Side-chain substitutions in a minibinder against NreC

An exposed leucine lies among the nonpolar side chains of one face of the oxygen regulatory protein NreC, with an arginine and an aspartate nearby on the same helix. A 63-residue minibinder is modelled against this face. All the structures and effects on binding described here are computed, and none has been measured.

Target sequence: MAETIRIAIIEDNKNYAVSLEKMLLISEGLSCSVIYRSAEECMDNMYGDELIRTDIILLDLQLPGKSGLMLAPILRQNYPDTGILVLTQNDDYLATLEAIRLGAAGYILKRSSIADIRNAIREVYEGGCVIDPQLSRLVLNALDSTDFPKKNPLTKRERQVLELLAMGYIKKEVADKLNLSYRTITQYSEIIYKKLQVPNTTAAVAAAIRKGLI

Starting binder: SEEEEIAREQKEVQELRKQIIAKKPSAKDIADFLIDLFDASPNPNAYKILIIILKVLLEMVSQ

Backbone model:
């Protein structure tokens, strides 16, 4: 049986949305189920028949009002079997990583050829993932830059405190070893717990070891 | 099965990590940041995407 992939487009730029619709119209086995011009319009129709029958969503991150980044997790929650393929002009690499983390199956640039967009749709439909290699290199280069805080969320002093606690020293002993007050060590501990999102020293040590921070 | 595929993907991630570090030890921080980020991900495609990114990283450090 011939299988038609149903595609929703979420894009505020009218001319680009019409171009995508025309591309789908001439493409064998692809059809456009719906076009929404904003995140809000998509949400107003979240439980509509058009989205229920949709296999792939082409999502622009830069939408008027709420961004496409906010919409991606909502779509994944409501339509877990629907693939989300992000089209973006923007090289905001942190937004790219966050959208992927939240539910997108792939990322391509809006400047991609029609053939590349069609191939990405088919790849995502078949359960694969697609990331434009140029975008991947840009993300990795941005992570390598000195301005990106990618390594250790703990400062040098915070790491020293946590390392001593991991060795089994109590806070008073940590204070003595670092020539700081007990109150100061307690303050460092609270900062460490907040940064690692944990409730106590035992959990902080476990989390830090798991993540290679100490 | 889905569980078997995830296990294969996890193994592939660790092999890519080893290869990246062997080529450029200083790339350990970037590789581990990406692995931690995607390990925490609710995205069912997280490991597939991570593998793609790590293969690009391996290519970059091998130059």

That leucine is NreC L140, and its charged neighbours are R137 and D144. The binder's third helix runs across target C129, I131 and L140, its second helix meets L97 and L143, and the loop between them passes R101. Each mutant is made from and compared with the baseline, the best design so far, initially the starting binder.

F38D replaces a second-helix phenylalanine that touches target L97. Predicted binding is reduced, and the mutant cannot be placed reliably on NreC. A likely cause is the cost of stripping water from a carboxylate beside a nonpolar side chain.

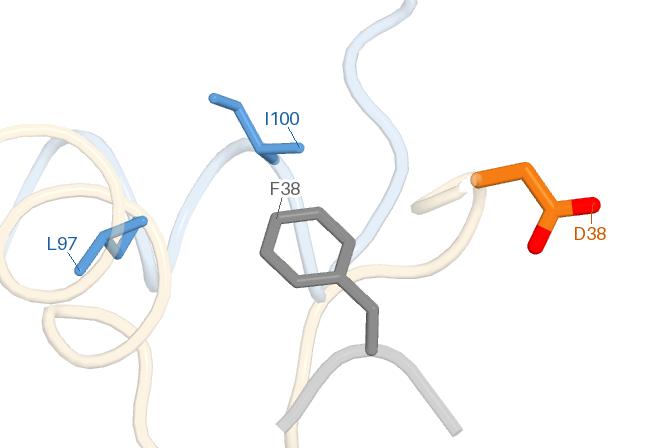
F38D near target L97 and I100, with the old side chain gray, the new one orange and target residues blue. Dashes in these pictures mark polar contacts in a single prediction; the text follows the consensus of the predictions, so the two can differ.

L34A/I49A shortens a residue on each contacting helix: binder L34 rests against target L143, and binder I49 against I100, C129 and I131. The mutant ranks lower and has no dependable binding geometry. Alanine probably leaves gaps in the packing, although neither substitution can be blamed individually.

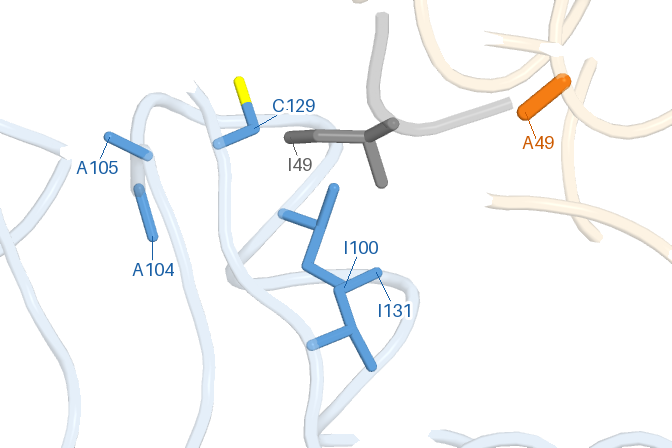
I49A overlaid on the baseline pose, near target I100, C129 and I131.

S41P alters a loop serine that touches target R101 and hydrogen bonds to its backbone. It underperforms in silico, and its position on the target is uncertain. Proline cannot donate a hydrogen bond and restricts the backbone, either of which might disturb this loop.

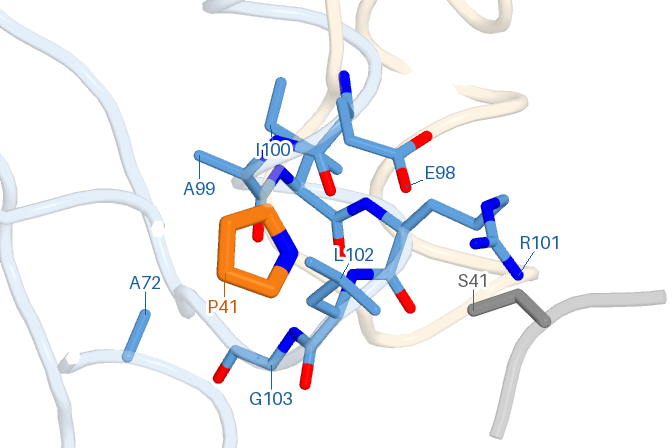
S41P overlaid on the baseline pose, near target I100, R101 and G103.

S41F exchanges the same serine, with its bond to R101, for an aromatic residue. Predicted binding is improved. The ring reaches target Q160, E163 and L164 on another helix. Meanwhile binder N43 loses its hydrogen bonds to the backbone of I100 and A104, and binder N45 gains one to that of G103. The benefit may come from the newly covered surface, the rearranged loop contacts or both. S41F enters the baseline.

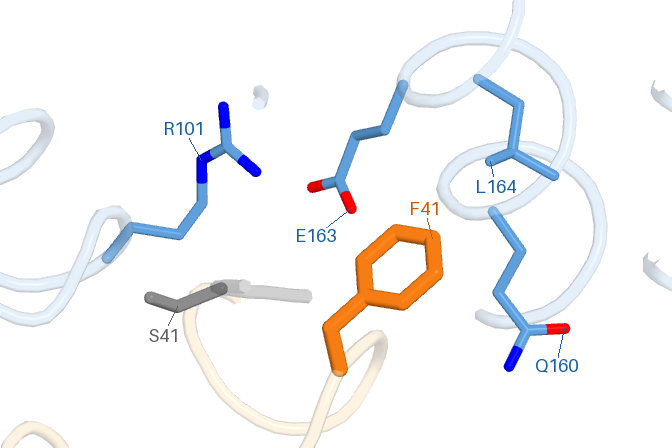
S41F with target R101, Q160, E163 and L164.

L34M/F41I changes the leucine beside target L143 and the new ring beside Q160, E163 and L164. The pair is predicted to destabilize the complex. Binder M34 still meets L143, but I41 lies against target R101, and the bond from binder N45 to G103 disappears. Isoleucine may lack the reach of the ring, though the methionine could also contribute.

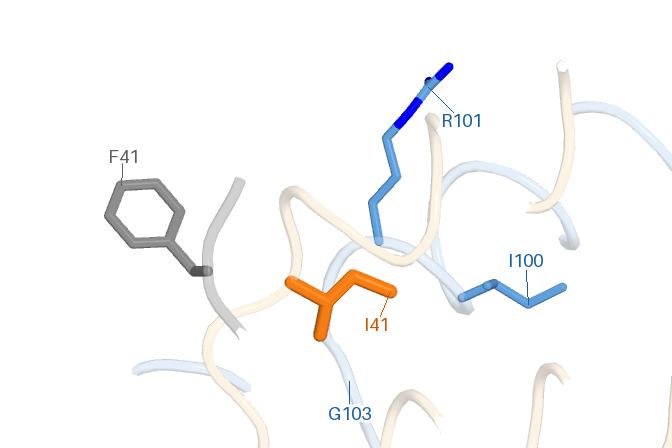
F41I with target I100, R101 and G103.

I52Y puts tyrosine in the third helix, where isoleucine contacts target I131. This mutant ranks far lower, and no trustworthy model of its complex emerges. The long, rigid ring is plausibly too bulky where the helix passes close to the target loop.

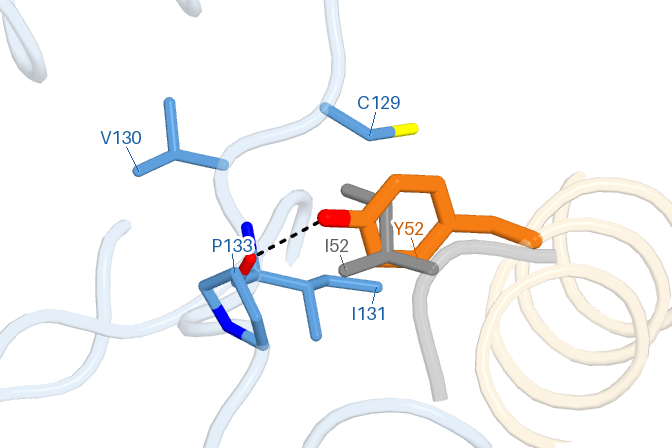
I52Y beside target C129, V130, I131 and P133.

Near the end of the same helix, M60V replaces a methionine lying across target R137 and L140. Predicted binding is reduced. Valine keeps no consistent hold on NreC, although binder A40 gains a contact with Q160 elsewhere. The short, branched side chain apparently cannot span the distance to L140.

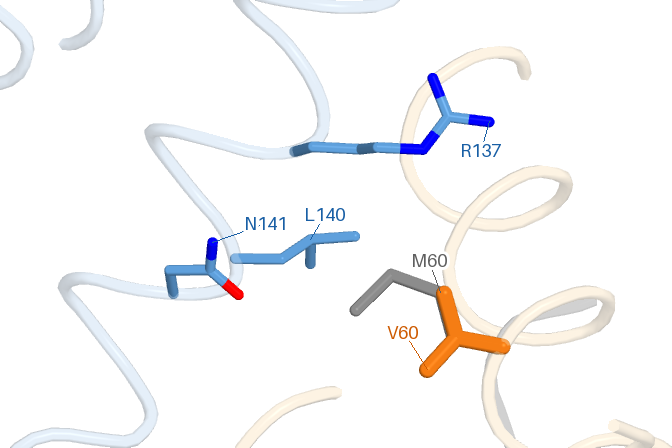
M60V with target R137, L140 and N141.

K48L/I52T alters successive turns of the third helix, where the lysine touches target C129 and the isoleucine touches I131. It underperforms severely in silico, leaving the bound arrangement unresolved. Threonine may be too short either to cover I131 or to reach a hydrogen-bonding partner, but its effect cannot be separated from the loss of the lysine.

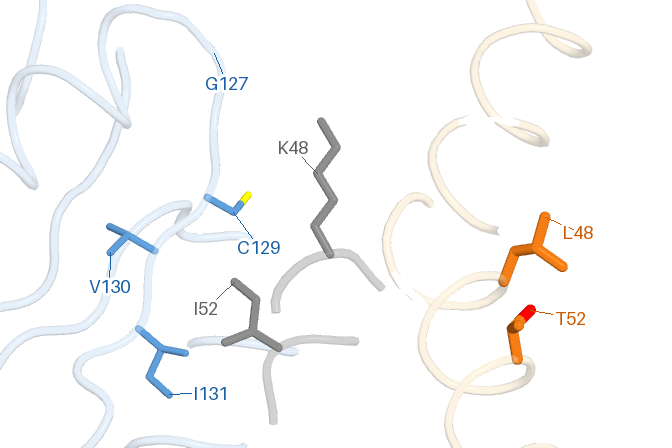
K48L/I52T overlaid on the baseline pose, near target C129, V130 and I131.

I53Q introduces an amide in place of an isoleucine that, in the baseline, touches both target I131 and L140. The substitution is predicted to destabilize the complex greatly, and the new contacts cannot be assigned. Between these nonpolar side chains, glutamine would probably give up water without finding hydrogen bonds in return.

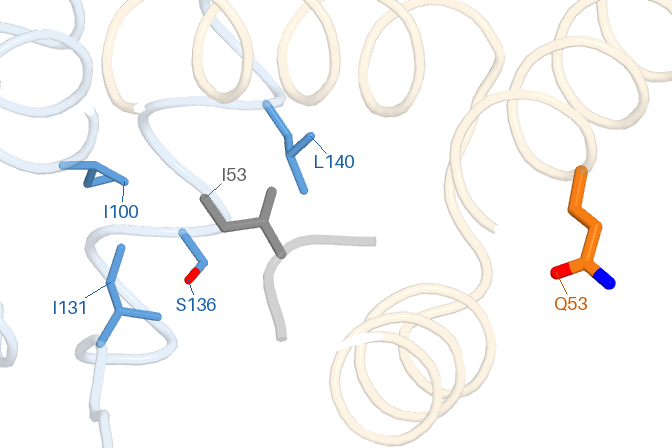
I53Q overlaid on the baseline pose, among target I100, I131, S136 and L140.

L37Y/F41V enlarges a second-helix leucine next to target L97 and I214, and shrinks the loop residue facing Q160, E163 and L164. The mutant ranks lower. Binder Y37 retains only L97, V41 settles against R101, and N45 loses its bond to target G103. The resemblance to L34M/F41I suggests that the ring matters in this baseline, but each mutant carries a second substitution.

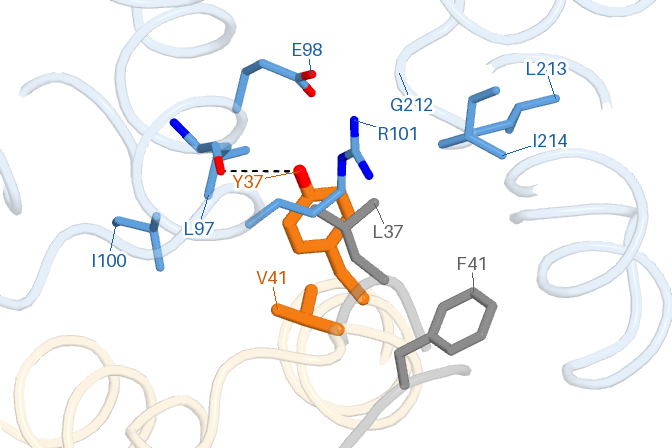
L37Y/F41V with target L97, R101 and I214.

M60Y places an aromatic ring where methionine meets target R137 and L140. Predicted binding is sharply reduced, with no credible placement of the binder. Taken with M60V, this suggests that the position needs both length and flexibility to fit against the target helix.

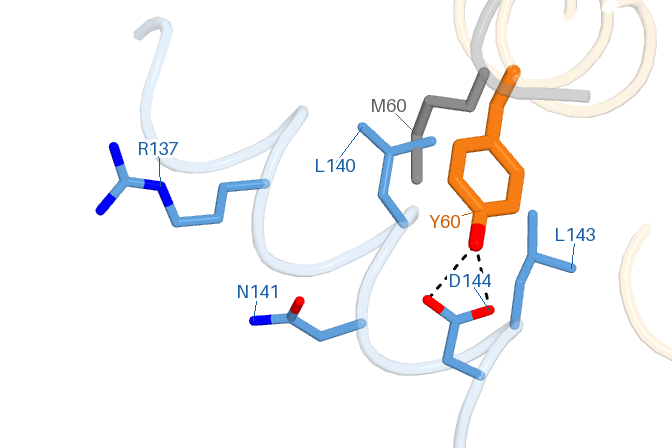
M60Y near target R137, L140, N141 and D144.

I30K/I52Q makes two isoleucines polar. Binder I30, in the second helix, contacts target L143, D144 and K150, while I52 contacts I131. The mutant outperforms the baseline in silico. The binder shifts, and K30 forms a salt bridge with target D144 and a hydrogen bond to the backbone of L140. Binder Q52 hydrogen bonds to the backbone of C129 and I131 while lying against V130 and I131. Both polar groups thus find partners, and glutamine may have a reach and slimness that threonine and tyrosine do not combine. Neither substitution can be credited alone, and both join S41F in the baseline.

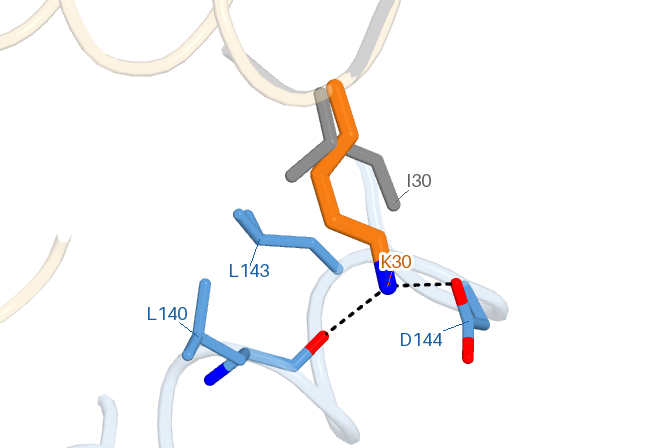
I30K with target L140, L143 and D144.

F38V trims the phenylalanine that now touches target L97 and I100. It is predicted to stabilize the complex. Valine only grazes I100, but the pose shifts again: binder K30 gains contact with L140 and N45 regains its bond to G103, while some loop contacts with target I100 and R101 are lost. A smaller side chain may let the binder seat better without the charge that aspartate brought. F38V is carried forward.

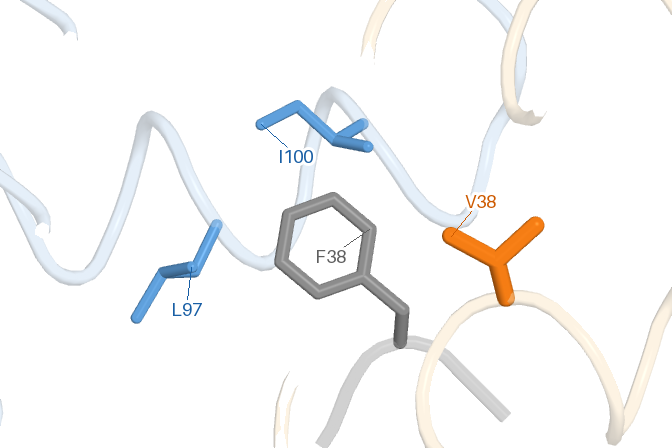
F38V beside target L97 and I100.

D36E/F41V changes a second-helix aspartate whose backbone hydrogen bonds to target R159, along with the loop phenylalanine, now resting on L164. Predicted binding is essentially unchanged, so the baseline stays. Binder E36 has no persistent partner, and V41 merely brushes R101. The contacts do not explain why these losses are tolerated.

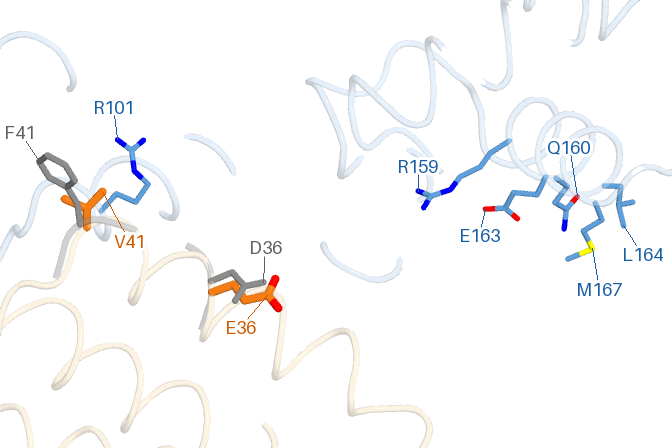
D36E/F41V with target R101, R159 and L164.

F41N by itself swaps the ring on target L164 for a small amide. The mutant ranks about level with the baseline and is not adopted. Asparagine makes only glancing contact with R101. The advantage of phenylalanine therefore seems to depend on context, and may have faded as the pose shifted.

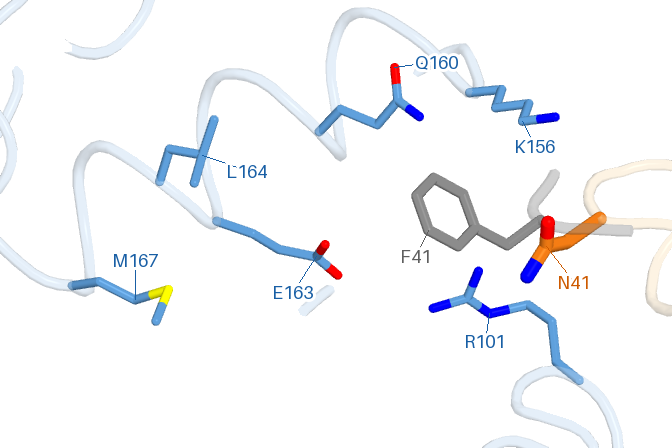
F41N with target R101, Q160, E163 and L164.

The best design overall is I30K/F38V/S41F/I52Q, which ranks far higher than the starting binder and has a confidently predicted interface.

Final binder: SEEEEIAREQKEVQELRKQIIAKKPSAKDKADFLIDLVDAFPNPNAYKILIQILKVLLEMVSQ

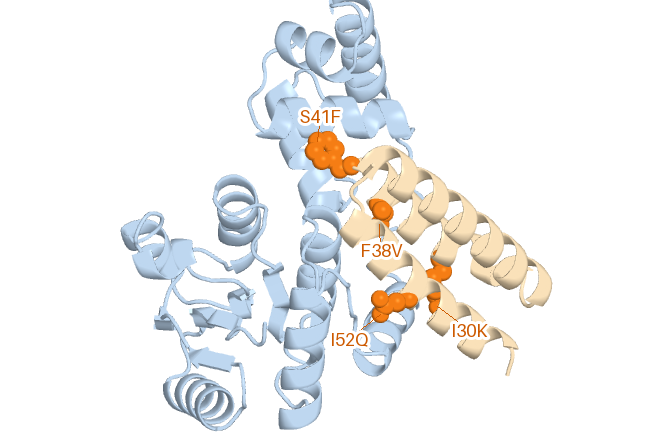
The final complex, with NreC pale blue, the binder pale orange and the side chains of I30K/F38V/S41F/I52Q as orange spheres.

The predictions favor a nonpolar core for this interface. Binder I49 and I53 cover the region around target I131, and I53, V56, L57 and M60 surround L140. From the second helix, F33 and L34 meet target L143, and L37 meets L97. Single substitutions support isoleucine at 53 and flexible methionine at 60, whereas the case for the others rests on paired substitutions or modelled contacts alone.

Polar side chains are favored where NreC offers a partner, as with lysine at binder position 30, facing D144, together with glutamine at 52, facing the backbone of C129 and I131. Binder E59 adds a modelled salt bridge to R137. Position 38 does best with the small, nonpolar valine, while position 41 benefits from phenylalanine in the earlier pose and accepts smaller residues in the later one. The predictions disfavor aspartate at 38, proline at 41, glutamine at 53, tyrosine at 52 or 60, and shortening the side chain at 60 or those at 34 and 49 together.